The target was an ACT domain protein from Eubacterium, possibly a single domain of a longer chain.

Target sequence: MYIHQISVFIENKPGNIANFTNFLAEHKIDMRAFQIADSSDFGIIRIIVDDPFNTLTLLRDNDWICNLTHVIGVKLPDEPGSMAKAMNVIASNGYSVDYVYAFLARGTDDALMVFRVKDEDTDKVAALLVRSGMKTVDQEDLAKM

Starting minibinder, 63 residues: DKAKKLYKKAKRKVIEYVFAPEETLLEVIEEVIEELEEEGEEDPKIKKVINFFKFLYKAVKNS

Folding the sequences together gives this model.
């Protein structure tokens, strides 16, 4: 009940991010979402794609260091306070969120929020959000959007 | 040179575990770090390789 995020681990050298994005473009991989977390010397590129397993295989075969991370996807209602409601539900039940980012669903104005929790908490937090009236989005749902 | 060869060898070992559970990938990264430290962490070029895999260990946990 989650989205498969790809994390790519790079050295922070001039042009390395551009090299990565050019590589994906050359292989016609569409990034649905893109986030960078870095330090002075090294960085993590986080991406959401339509076909994570084939993309991961392509990256591995071309010497990119990467792994697969589970993130919880939530469709944000077109209402004020929708994100705050989700964050409050998670926090009030004692769960910590490691990071969050958002992107637009293809062909709509709806926003998708993705967030990372500990692996052991993923199913629990997803179920909590559903019980709270939110629509979760998994990898299969993302492919339809 | 020796550091570049060690980096490529270590990298290829880690890449083979791209689909493995996180715990398994972390164990492989630790093994790679130990092997690199045996080669001589006093060499600045080898130490830089070790530091990358130490970053990778932490980054996988935060990925």
């Amino acid at each position: 009940m989650y989205i498969h995020q790809i994390s790519v681990f790079i050295e922070n050298k001039p042009g390395n991010i551009a090299n990565f994005t050019n590589f994906l473009a050359e292989h016609k991989i569409d990034m649905r979402a893109f986030q960078i977390a870095d330090s002075s010397d090294f960085g993590i590129i986080r991406i959401i794609v339509d076909d994570p397993f084939n993309t991961l295989t392509l990256l591995r075969d071309n010497d990119w260091i990467c792994n697969l991370t589970h993130v919880i996807g939530v469709k944000l209602p077109d209402e004020p306070g929708s994100m705050a409601k989700a964050m409050n539900v998670i926090a009030s039940n004692g769960y910590s969120v490691d990071y969050v980012y958002a992107f637009l669903a293809r062909g709509t104005d709806d926003a998708l929020m993705v967030f990372r929790v500990k692996d052991e908490d993923t199913d629990k937090v997803a179920a909590l959000l559903v019980r709270s009236g939110m629509k979760t989005v998994d990898q299969e749902d993302l492919a339809k959007m | 040179d020796k550091a570049k060869k060690l980096y490529k060898k270590a990298k290829r070992k880690v890449i083979e575990y791209v689909f493995a559970p996180e715990e398994t990938l972390l164990e492989v990264i630790e093994e790679v770090i130990e092997e690199l430290e045996e080669e001589g962490e006093e060499d600045p070029k080898i130490k830089k390789v070790i530091n990358f895999f130490k970053f990778l260990y932490k980054a996988v946990k935060n990925s």

The site spanned target strands bearing F9, F42, I44 and several polar residues, a helix bearing F53, L56 and R60, and a loop containing D63 and I65. The binder's first helix and the loop after it faced the target's helix and loop, while its third helix and C-terminus lay mainly against the strands.

All structures and binding effects described here were computed, not measured. Each round made one substitution in the incumbent, the best binder design up to that point.

## Round 1: L56M

The L56M variant of the binder was predicted to keep its affinity. In the third helix, methionine rested against target F9 and I65 as leucine had, suggesting that either medium-sized hydrophobic side chain could fill this space. Binder N51 and F52 picked up contacts while S63 lost some. The incumbent kept leucine.

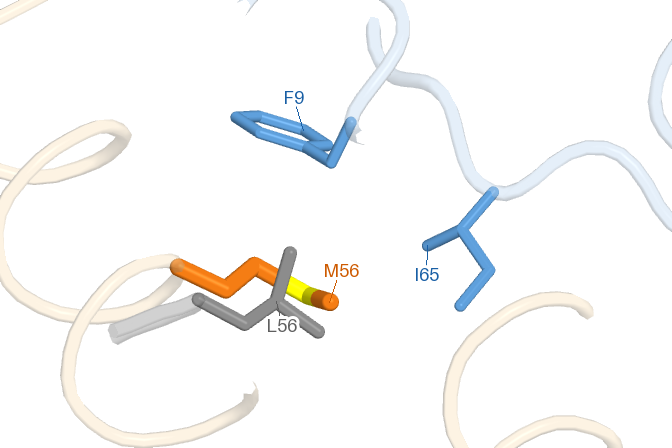
Binder L56M beside target F9 and I65, with the old side chain in gray, the new one in orange and target residues in blue. Here and below, any dashes link polar atoms that lie close in one sampled model; a bond that most other predictions lack is treated as absent in the text.

## Round 2: L56G

As a variant of the incumbent, L56G was a weaker binder in the prediction. Glycine has no side chain to lay against target F9 and I65, and it tends to destabilize helices. Either effect could have contributed, but the variant could not be placed reliably on the target. Leucine stayed.

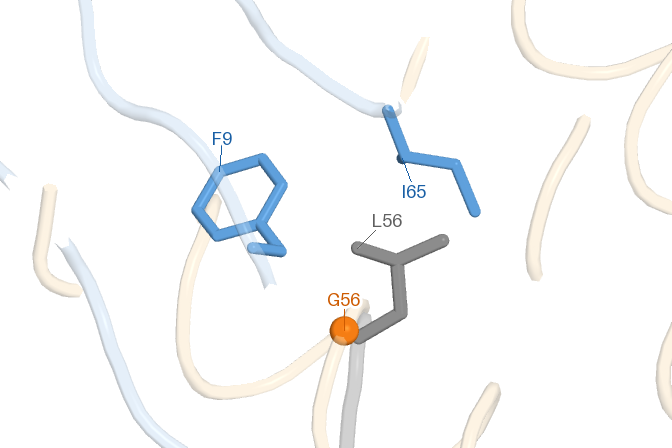
Binder L56G with target F9 and I65.

## Round 3: S63T

Relative to the incumbent, S63T was expected to bind worse. The binder's terminal serine had hydrogen-bonded to target N67 and T69, and through its backbone to Q5, S7, T69 and Y99. Threonine keeps the hydroxyl, but its branching methyl may have crowded this network. No dependable pose was available to check that, and serine was retained.

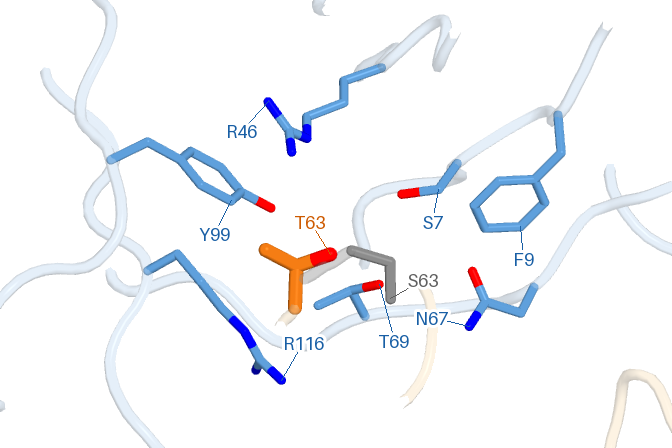
Binder S63T among target residues including S7, N67, T69 and Y99.

## Round 4: A59Y

The A59Y variant lost a great deal of predicted affinity and was set aside. Alanine in the third helix had sat against target F9 and I44. The variant's position was uncertain, but a gap suited to a methyl group probably had no room for an aromatic ring.

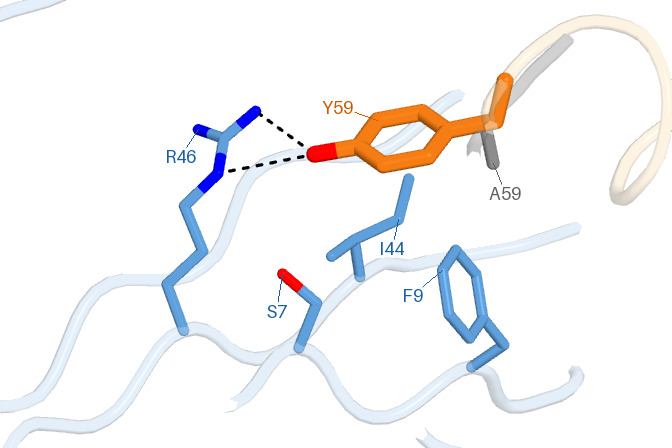
Binder A59Y with target S7, F9, I44 and R46.

## Round 5: V18Y

V18Y was modelled as a much weaker binder than the incumbent. Valine, in the loop after the first helix, had nestled against target L56, R60 and C66. Tyrosine added both bulk and a polar hydroxyl, and without a trustworthy pose this round could not separate their effects. Valine remained.

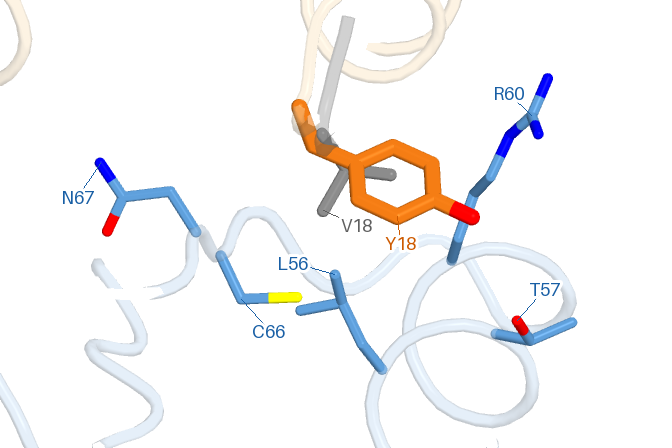
Binder V18Y with target L56, T57, R60, C66 and N67.

## Round 6: A59V

Compared with the incumbent, A59V was predicted to bind worse. No clear binding arrangement emerged. Valine cost less than tyrosine had, consistent with a tight space against target F9 and I44 where the penalty grew with size. Alanine was kept.

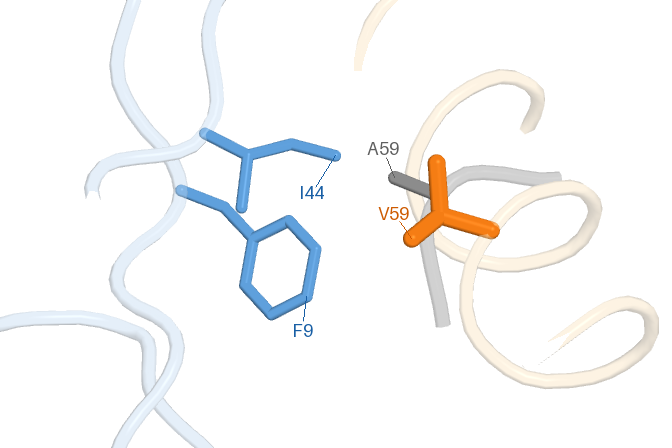
Binder A59V beside target F9 and I44.

## Round 7: K11L

The K11L variant suffered a large loss of computed affinity and was dropped. Lysine in the first helix had lain along target D63 and I65 and hydrogen-bonded to the D63 backbone. Leucine's side chain cannot donate that bond, a plausible cause, although the variant's placement was unresolved.

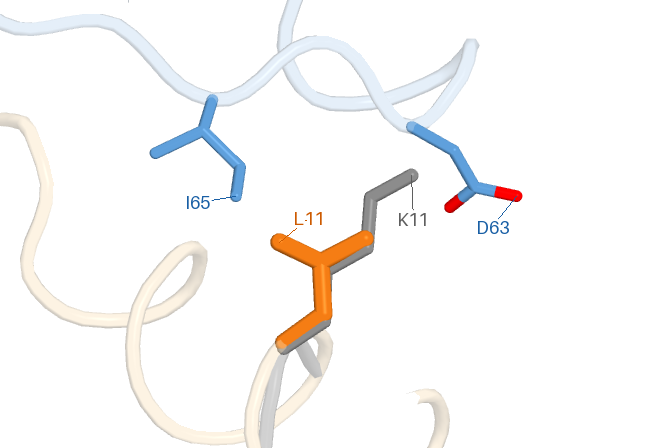
Binder K11L laid onto the incumbent's pose, with target D63 and I65.

## Round 8: V18F

As a variant of the incumbent, V18F was predicted to be a far weaker binder. Like tyrosine, phenylalanine gave no reliable pose. Because it lacks the hydroxyl, ring bulk became the likelier problem in the space beside target L56, R60 and C66. Valine again stayed.

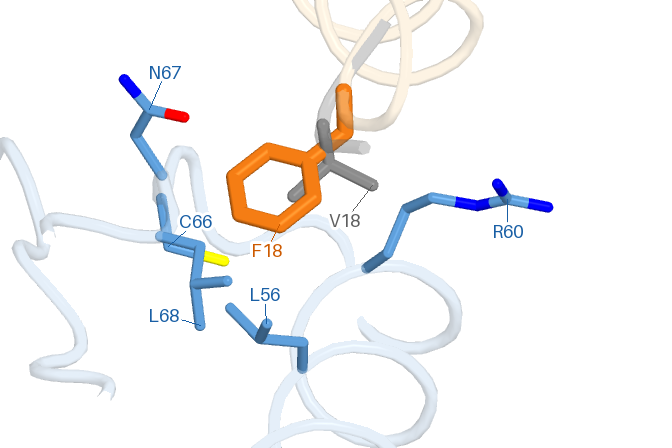
Binder V18F with target L56, R60, C66, N67 and L68.

## Round 9: K11M

Relative to the incumbent, K11M was expected to bind much worse. Methionine resembles lysine's long, flexible stem but has no charged amine. Its pose was uncertain, yet together with leucine it suggested that hydrophobic contact could not replace lysine's polar interaction with target D63. Lysine was retained.

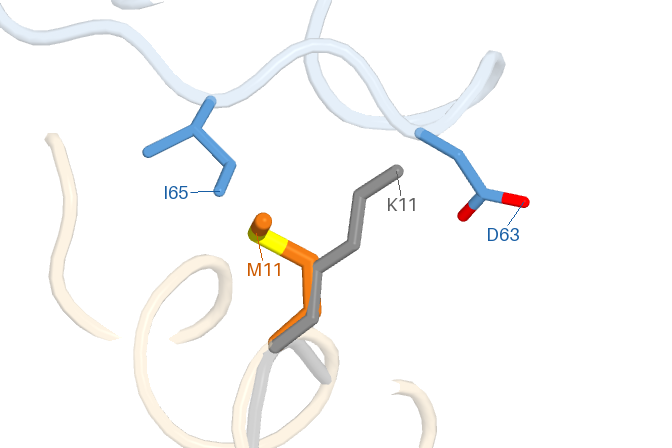
Binder K11M superimposed on the incumbent's pose, with target D63 and I65.

## Round 10: S63N

The S63N variant held roughly the same predicted affinity. Asparagine rearranged the terminal hydrogen bonds, reaching target S7, R46 and T69, with its backbone bonding to R116. Binder N62 lost its bond to target R46, while binder N51 and F52 gained packing. The terminus seemed to tolerate a polar residue without threonine's branch next to the backbone. The incumbent was unchanged.

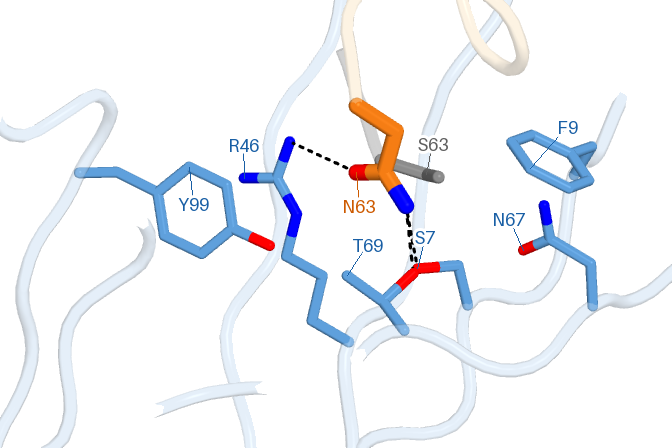
Binder S63N among target residues including S7, R46 and T69.

## Round 11: E37K

E37K was a stronger binder than the incumbent in the prediction. Neither glutamate nor lysine at this second-helix position made lasting contact with the target. Elsewhere, binder F55 gained packing against target D41 and binder L56 against target F42, while binder S63 lost hydrogen bonds to target N67 and T69. The contacts did not clearly explain the gain, and the charge reversal may have acted indirectly. E37K was carried forward.

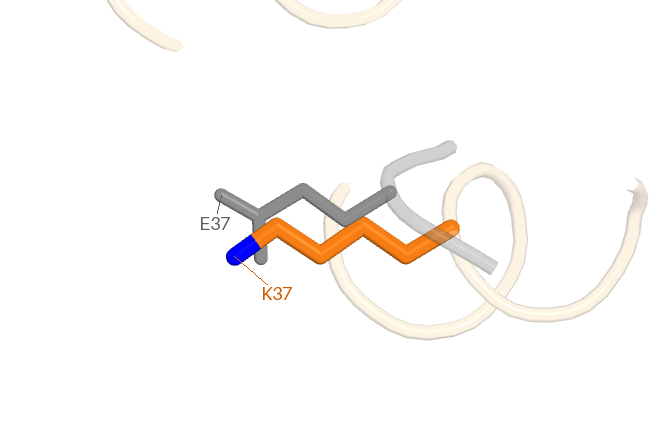
Binder E37K, with no target residue near enough to be drawn.

## Round 12: L56Y

Against the new incumbent, L56Y was computed to bind worse. Tyrosine still touched target F9 and I65 but gave up F42. Other losses included the salt bridge from binder E22 to target R116 and the packing of binder L25 on target N67. The ring may have shifted the binder, which fitted a preference for medium size here. Leucine stayed.

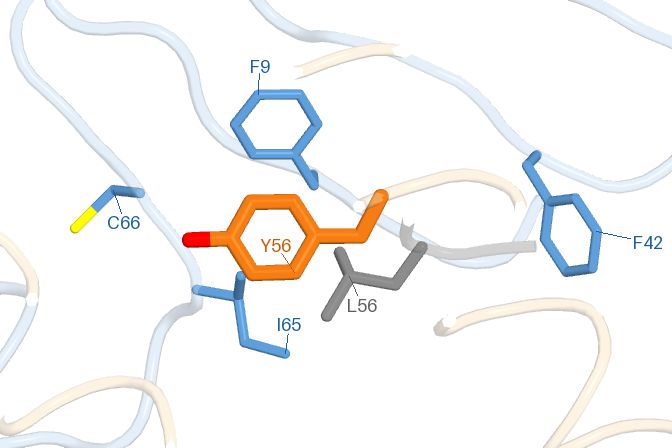
Binder L56Y with target F9, F42, I65 and C66.

## Round 13: F19S

The F19S variant lost predicted affinity and was not kept. The loop phenylalanine had covered F53 and L56 on the target helix, whereas serine only grazed target L56 and R60. Neighboring binder V18 also lost contact with target L56. A small polar side chain apparently left this hydrophobic patch poorly covered.

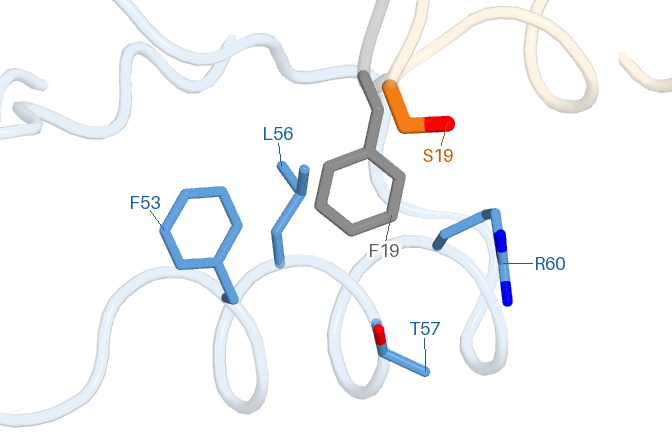
Binder F19S with target F53, L56, T57 and R60.

## Round 14: V18L

As a variant of the incumbent, V18L was modelled as a much weaker binder. Leucine kept contact with target R60 and C66 but lost target L56. Binder F19 came away from target F53, and binder E22 lost its salt bridge. Even one extra carbon seemed enough to unseat the loop, in line with the aromatic substitutions here. Valine was retained.

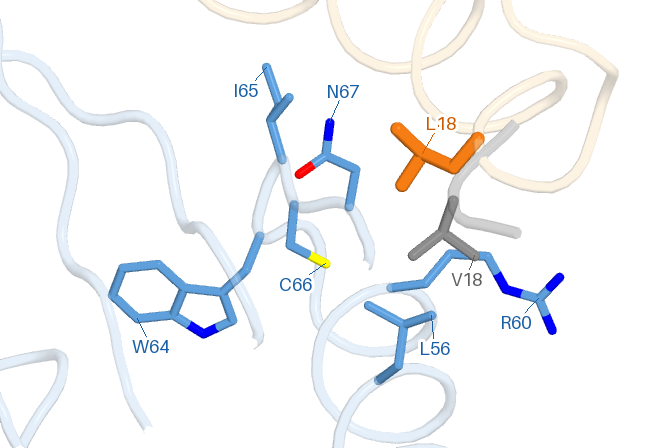
Binder V18L among target residues including L56, R60 and C66.

## Round 15: F55R

Relative to the incumbent, F55R was predicted to bind better. Arginine in the third helix preserved phenylalanine's packing against target D41 and F42, and added a salt bridge to target E11 and a hydrogen bond to the D41 backbone. Binder F19 also reached target T57. A long stem with a positive tip probably suited this acidic edge better than a neutral ring. F55R joined E37K in the incumbent.

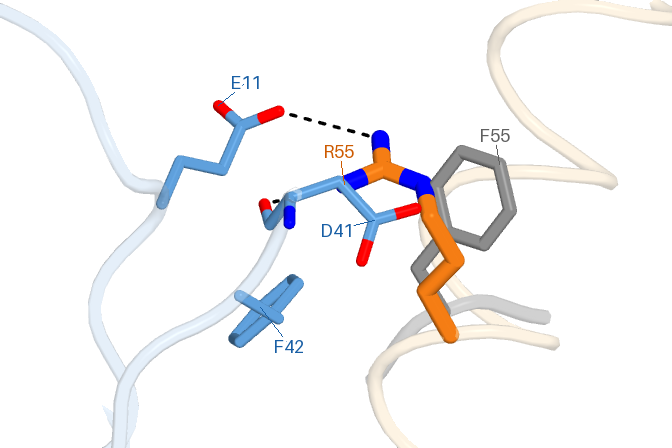
Binder F55R with target E11, D41 and F42.

## Round 16: I15L

The I15L variant gained predicted affinity. Leucine in the first helix touched the same target residues as isoleucine: R60, D63 and I65. The difference appeared in the following loop, where binder V18 and A20 formed backbone hydrogen bonds to target N67. Moving the side-chain branch outward may have let that loop settle closer. I15L was carried forward.

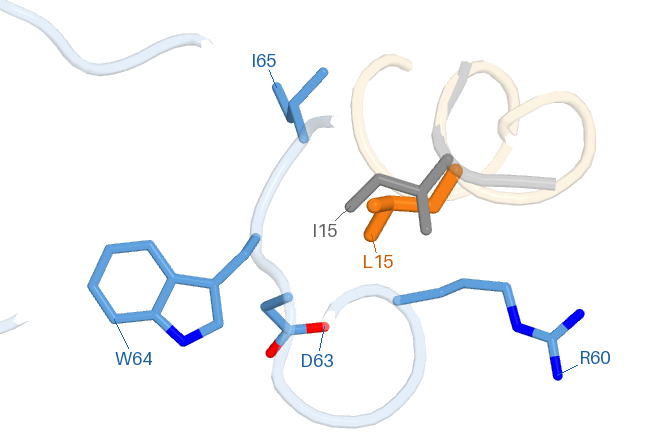
Binder I15L with target R60, D63, W64 and I65.

## Round 17: L15K

L15K was computed to be a far weaker binder than the incumbent. Lysine formed a salt bridge with target D63, as did binder K11, but it abandoned leucine's packing against target R60 and I65. Binder F19 also lost target T57. The new charge pairs apparently could not repay the lost hydrophobic contact, and leucine stayed.

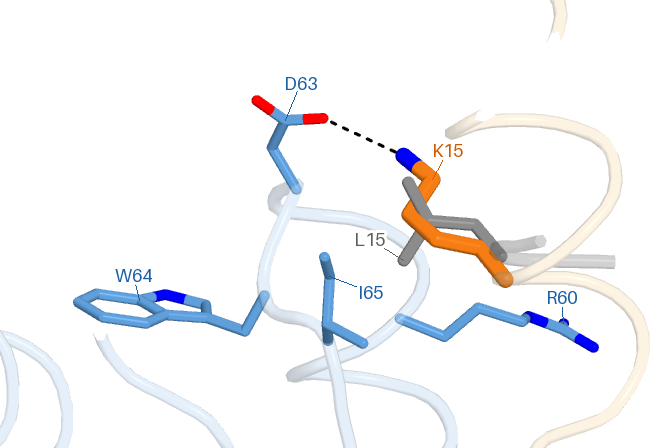
Binder L15K with target R60, D63, W64 and I65.

## The resulting design

The best design carried I15L, E37K and F55R. It was predicted to bind far better than the start, and its interface was modelled with confidence.

Final sequence: DKAKKLYKKAKRKVLEYVFAPEETLLEVIEEVIEELKEEGEEDPKIKKVINFFKRLYKAVKNS

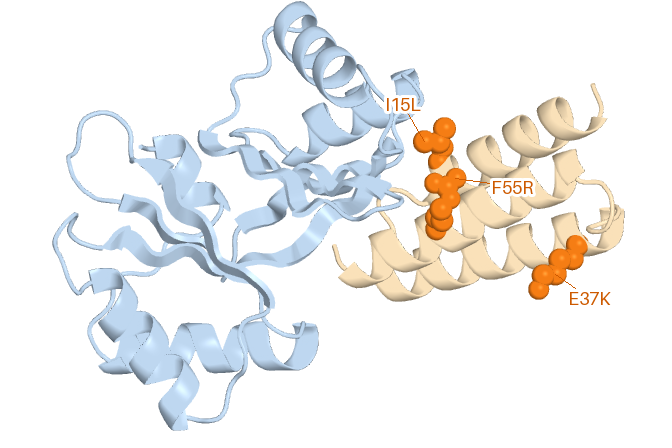
The whole final complex, with the target in pale blue, the binder in pale orange and the side chains changed by I15L, E37K and F55R as orange spheres.

## What the predictions favored

Against the target's helix and loop, the predictions favored closely fitted hydrophobic side chains: leucine at binder position 15, valine at 18 and phenylalanine at 19. Beside them, position 11 did best with lysine, whose amine could reach the target D63 backbone.

Over the strands around target F9, they favored leucine or methionine at binder position 56, a small alanine at 59, and serine or asparagine at 63 for hydrogen bonding. Arginine at 55 combined packing with a salt bridge to target E11. Away from the interface, lysine was preferred to glutamate at 37 for unclear reasons. Binder E22, L25, F52, V60 and N62 also made contacts but were never varied.

The changes to avoid, by predicted cost, were chiefly larger residues at 18, tyrosine at 59, hydrophobic replacements at 11 and lysine at 15. Smaller but clear penalties came with valine at 59, glycine or tyrosine at 56, serine at 19 and threonine at 63. At the interface, a new salt bridge was favored where the existing packing survived, and disfavored where that packing was given up.